Engineer: How does a small protein grip a site that mixes an exposed strand edge, greasy patches and charged loops? The target is an ACT domain-containing protein from unclassified Candidatus Omnitrophota.

Target sequence: MITRIGRGKEISVGVINEVGALAKITSFLVNHSINIEAILGYATEEGQQAGLLFITDDNFSAIEALTEGGYHEVRENDVLIVEVENKPGSLKNISECLAGNSININYLYCTTCSEGCPAKVVLSTSNNNIAAKLLAEA

Starting minibinder: SLNLSLGMTIDEAAAALEADGWTFDEDDYVWRKDGSTVMVWYDEDTDKVTEIAYSNHPYLRPQ

Computed backbone of the complex, before any changes:
Amino acid sequence: MITRIGRGKEISVGVINEVGALAKITSFLVNHSINIEAILGYATEEGQQAGLLFITDDNFSAIEALTEGGYHEVRENDVLIVEVENKPGSLKNISECLAGNSININYLYCTTCSEGCPAKVVLSTSNNNIAAKLLAEA
Amino acid sequence: SLNLSLGMTIDEAAAALEADGWTFDEDDYVWRKDGSTVMVWYDEDTDKVTEIAYSNHPYLRPQ
Repeated sequence: MITRIGRGKEISVGVINEVGALAKITSFLVNHSINIEAILGYATEEGQQAGLLFITDDNFSAIEALTEGGYHEVRENDVLIVEVENKPGSLKNISECLAGNSININYLYCTTCSEGCPAKVVLSTSNNNIAAKLLAEA
Repeated sequence: SLNLSLGMTIDEAAAALEADGWTFDEDDYVWRKDGSTVMVWYDEDTDKVTEIAYSNHPYLRPQ
């Protein structure tokens, strides 16, 4: 069950897919004390694109550190942050609600949080403004 | 649709994805269906899913 819907500015860091590339970015963030509230790594074929998507509480500091650290493919993306009860059907409810109203999901990711807190789903859609309204009424 | 939830077992997640027509790509460790991708991570000690990701492309940042 959806318990809260918010907006977020997700940071993306793009790199060439080499052995250890994502681990290196992750270590960099930890070493610079950048708070990570949600994170997703992706990679394509070796030698091609890889990247890290994450949510933090201070984008300015994170982007400044990444840029000074030599990361050049740093962008911000507008996303929804959907808090859900961690029960069967929570992701299905989101996907079916949006599909039933012709809103495409570009991507989503969610990770467990500490005991007793709702799961947070980071969500990118073809129309985040409409998606937020639809999910609030669901 | 994404009939998945955090905290289900990895076997339950695989069964749900297979039932919905997803195919597991053993080379990239991802589930694929019609150009879309699902990735599932789990705790090896409990076999419980800890992270789920979906993309409507082979990767999450389409260019």

Analyst: It has to pair with that backbone while matching the surrounding side chains. The binder's fourth strand runs along target residues N106 to T112, and binder L2 lies against the target helix carrying L91. Every structure and outcome here is a computed prediction, with no laboratory measurement behind it.

Engineer: Call the best design so far the parent sequence. Does a candidate with S1T, I52E and S55Y undermine what it does well?

Analyst: Yes, severely, in the prediction. No reliable pose emerges. Binder I52 normally touches target L91 and pairs with the backbone of target C110. A charge there is plausibly costly, though the other swaps may contribute.

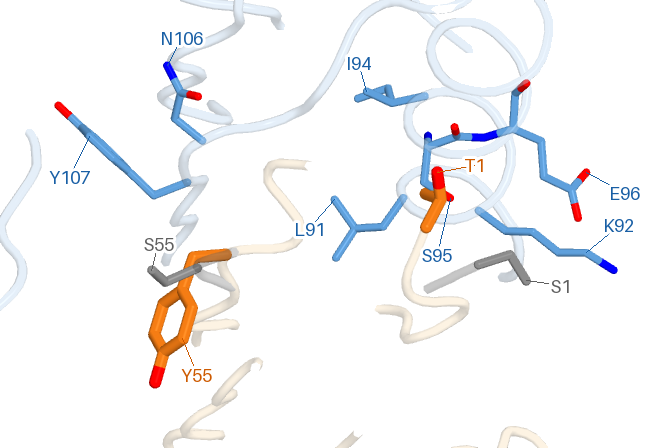
S55Y and S1T laid onto the earlier pose near target K92, E96 and Y107, with old side chains gray, new ones orange and target residues blue. These views use one predicted model apiece and draw its polar contacts as dashes; the text counts only contacts that most of the models share.

Engineer: Does the N3S, L4F, E51D candidate show enhanced affinity?

Analyst: No, predicted affinity is diminished. Binder D51 gains a hydrogen bond to target T111, but the shorter S3 only grazes target K92, and binder R61 leaves target Y42. No single swap can be blamed.

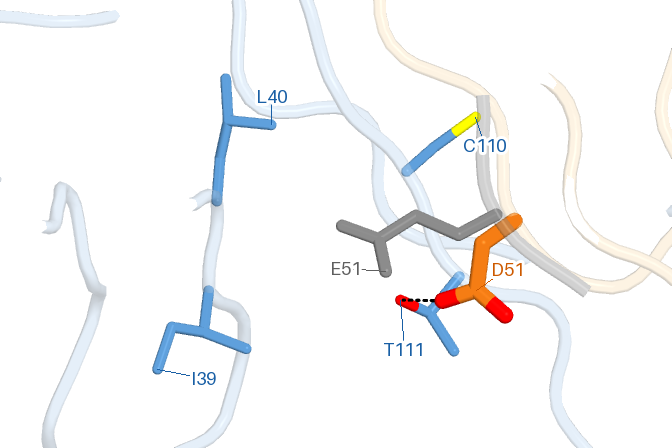
E51D beside target L40, C110 and T111.

Engineer: Do L6A, A53S and N56W improve binding?

Analyst: No, they are a large predicted regression, without a dependable pose. In the parent sequence, L6 covers target C110 to T112, A53 meets target L40, and N56 pairs with target N106. Disturbing any of these could matter.

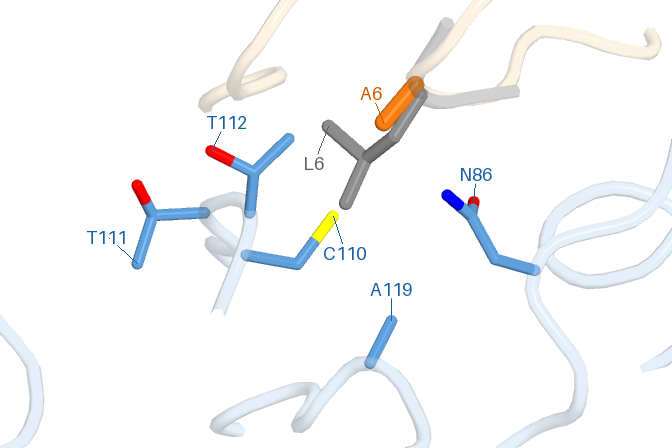
L6A laid onto the earlier pose near target C110, T111 and T112.

Engineer: Is combining T50Q, Y54S and N56Q neutral?

Analyst: No, it is predicted to be very detrimental, and the binder's placement becomes uncertain. All three positions normally make backbone bonds to the target. Serine also lacks the ring that binder Y54 rests on target I105 and L108, a likely cost.

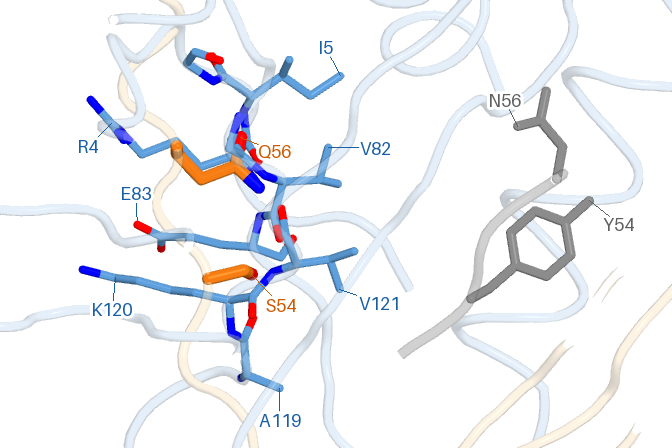
Y54S and N56Q laid onto the earlier pose, with target residues including I5, V82 and V121.

Engineer: So if I introduce L4F, L6V and N56Q, does binding go down?

Analyst: Yes, modelled binding drops sharply. Binder V6 keeps leucine's partners, F4 hardly reaches the target, and Q56 trades packing on target N106 for a hydrogen bond to target N104. Elsewhere, binder L2 loses target S95 and binder R61 loses target Y42, suggesting a wider shift.

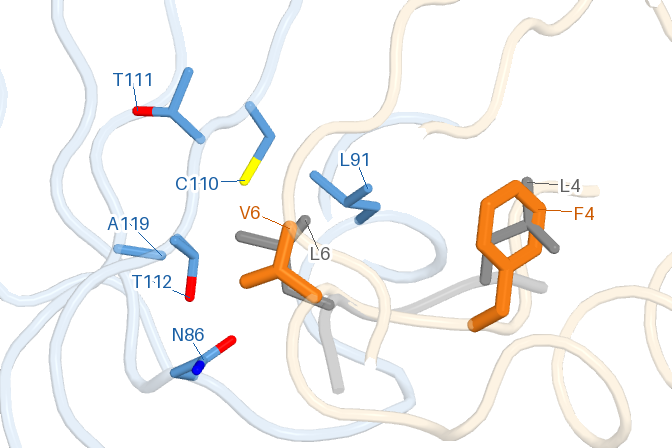
L6V and L4F near target L91, C110 and T112.

Engineer: Do L2F, W41H and Y54E undermine the parent sequence?

Analyst: Yes, heavily, as modelled. Binder F2 keeps only target L91, losing K92, S95 and L108. Binder E54 holds its strand pairing but loses target I105, and H41 gives up a faint contact. New contacts with the target loop around K87 apparently cannot compensate.

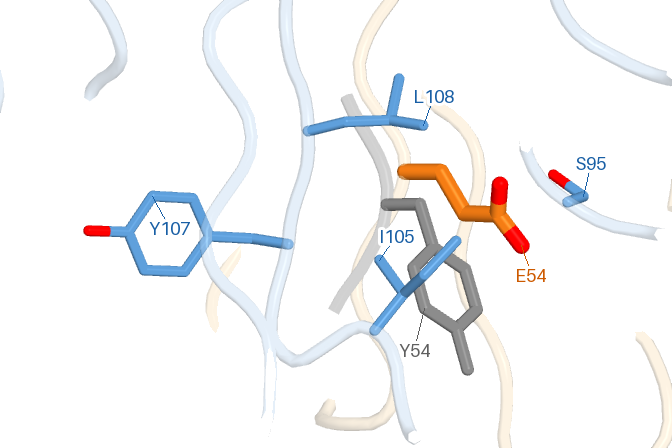
Y54E beside target I105, Y107 and L108.

Engineer: Does L6F alone enhance affinity?

Analyst: No, computed affinity is diminished. The ring keeps leucine's partners and adds target N86 and A119, so the contacts do not explain the decline.

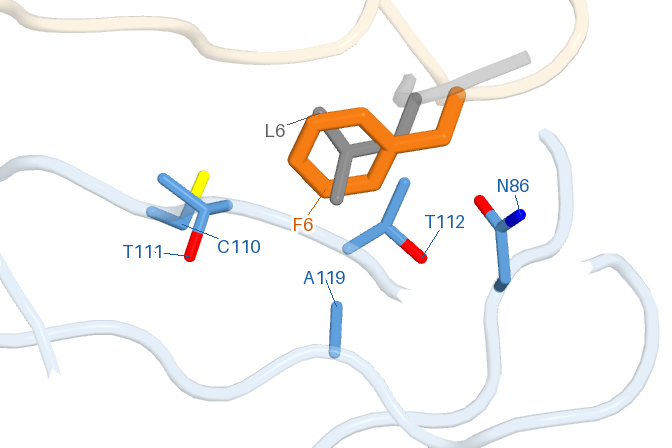
L6F among target N86, C110, T112 and A119.

Engineer: Is the candidate with L6D, M39P and R61Q an improvement?

Analyst: No, a major regression is predicted, with no trustworthy pose. Aspartate puts charge where leucine covers target C110, and glutamine replaces the arginine lying on target Y42. Binder M39 has no steady target contact, but proline could disrupt its strand.

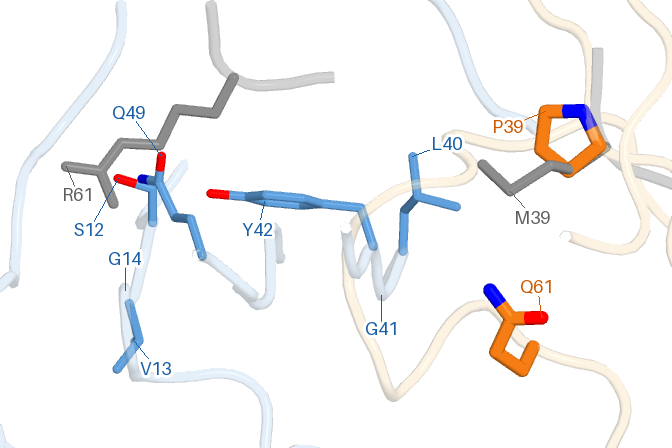
R61Q and M39P laid onto the earlier pose, with target L40, G41 and Y42.

Engineer: Is R61Y neutral as far as binding goes?

Analyst: Yes, about neutral in the prediction. Tyrosine still lies against target Y42 and adds G41, so in this pose a ring seems to serve as well as arginine. The swap is not kept.

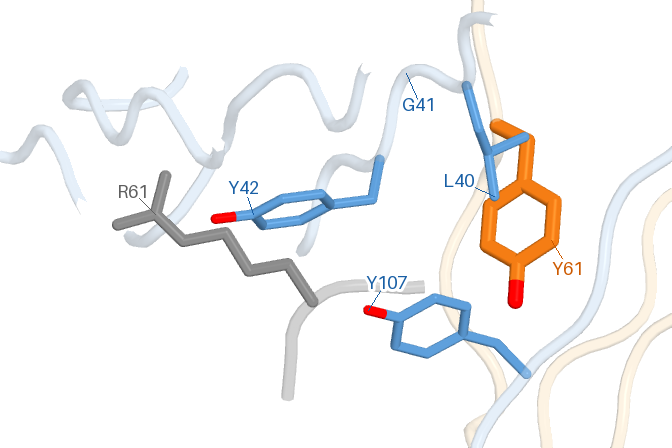
R61Y near target G41 and Y42, with the old binder laid onto the new pose.

Engineer: If I introduce L6Q, does binding go down?

Analyst: Yes, predicted binding falls steeply. Glutamine still touches target C110 and T112 and hydrogen bonds to the T111 backbone, while binder L2 loses packing on target S95 and L108. A polar bond seems a poor substitute for hydrophobic cover here.

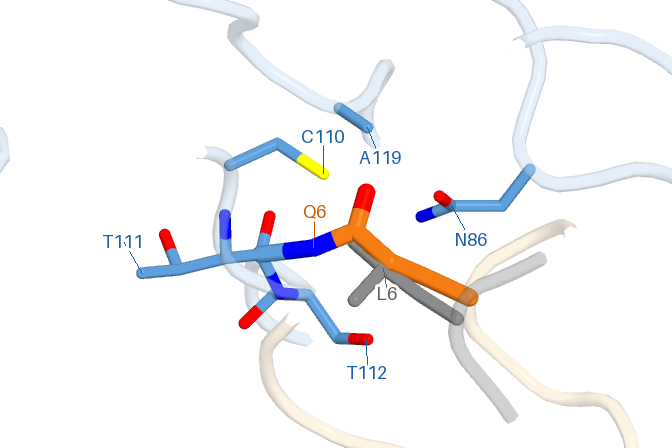
L6Q beside target C110, T111 and T112.

Engineer: Do L6F, H57N and Y59K together undermine the parent sequence?

Analyst: No, they are predicted to build on it, and this candidate becomes the parent sequence. Binder F6 again reaches target A119 and N86, now with a backbone hydrogen bond to the latter. Binder N57 and K59 only brush the target, and some packing on target T44, S95 and N106 goes. However, binder R61 moves from target Y42 to A43 and E45. Target E45 also gains a salt bridge with binder R32 and a backbone bond with binder P58, despite binder D28's like charge nearby. Since L6F alone fares worse, the other swaps probably help, perhaps by reshaping their loop.

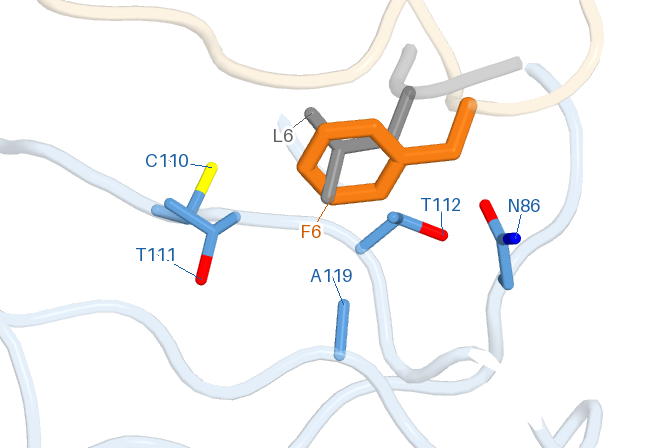
L6F with target N86, C110, T111 and A119.

Engineer: Does adding S1K, F6Y and R61Y enhance affinity?

Analyst: No, expected affinity is greatly diminished, and no convincing pose forms. The swaps replace the serine that hydrogen bonds to target E96, add a hydroxyl to a packed ring, and remove a charge paired with target E45. The earlier tolerance of R61Y may not survive arginine's new role.

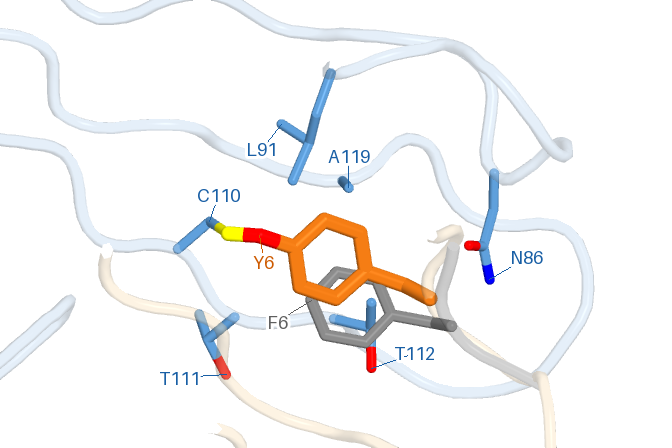
F6Y near target N86, L91 and C110.

Engineer: Do R32T, N56Y and R61K represent an improvement?

Analyst: No, a large computed regression, with the pose unresolved. Both arginines bridging to target E45 are replaced, as is the asparagine bonded to target N104 and N106. Lysine keeps the charge but may not reproduce arginine's hydrogen bonds, though its effect is not isolated.

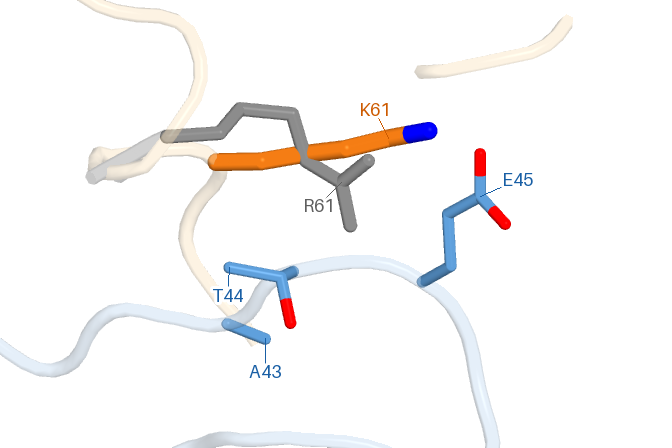
R61K beside target A43, T44 and E45.

Engineer: Is R61H by itself neutral?

Analyst: No, it is strongly detrimental to modelled binding. Histidine keeps the backbone bond to target A43 but loses the packing and the salt bridge with target E45. Binder P58 and L60 also lose contacts. Histidine, shorter and mostly uncharged, probably cannot anchor this loop.

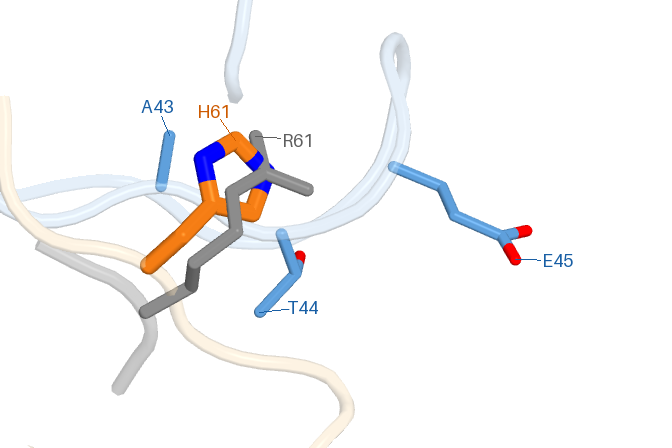
R61H with target A43, T44 and E45.

Engineer: So if I introduce G7D, does binding go down?

Analyst: No, predicted binding goes up, and the swap joins the parent sequence. Glycine makes no steady contact, whereas aspartate rests against target P88. It may also stiffen the binder loop, since its backbone is less flexible than glycine's.

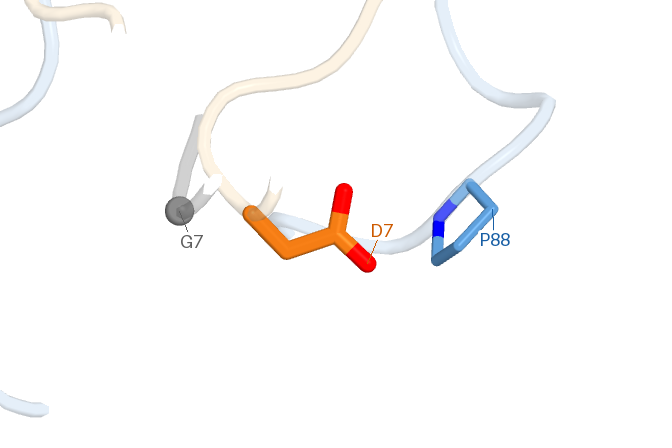
G7D beside target P88.

Engineer: Does A53D undermine what the parent sequence does well?

Analyst: Yes, badly, by prediction. Aspartate touches target L40 as alanine does, but burying a charge against leucine is probably expensive. Although contacts appear elsewhere, binder R32 and P58 both let go of target E45.

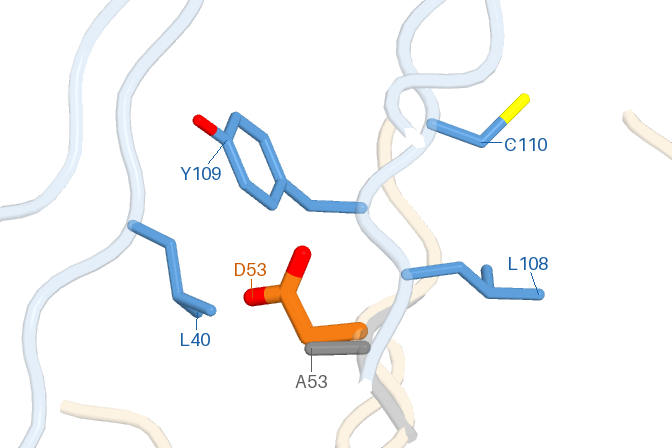
A53D near target L40, L108 and Y109.

Engineer: Which design comes out best overall?

Analyst: The one carrying L6F, G7D, H57N and Y59K. It has a confidently modelled interface and is predicted to bind far better than the start.

Final sequence: SLNLSFDMTIDEAAAALEADGWTFDEDDYVWRKDGSTVMVWYDEDTDKVTEIAYSNNPKLRPQ

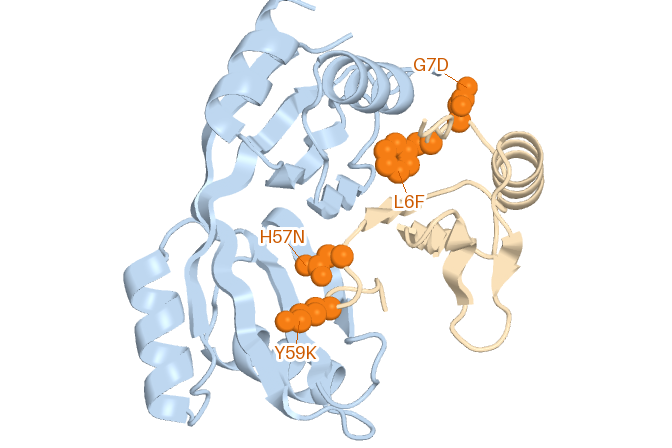
The final complex, with the target pale blue, the binder pale orange and side chains that differ from the start as orange spheres.

Engineer: What does this target want from a binder?

Analyst: The predictions favor backbone pairing from binder positions 50, 52, 54 and 56 to the target's strand edge, with nonpolar packing around it: I52 on target L91, small A53 on target L40, and aromatic Y54 on target I105 and L108. Near the binder's start, they favor L2 against the target helix, aspartate at 7 beside target P88, and leucine or phenylalanine at 6, the latter only alongside the swaps at 57 and 59. At the target's E45 loop, they favor binder R61, accompanied by R32.

They argue against glutamine at 6, a negative charge at 53, and replacing R61 once it holds target E45. Acidic residues at 52 or 54 and replacements for binder N56 also look risky, though that evidence comes only from combined swaps.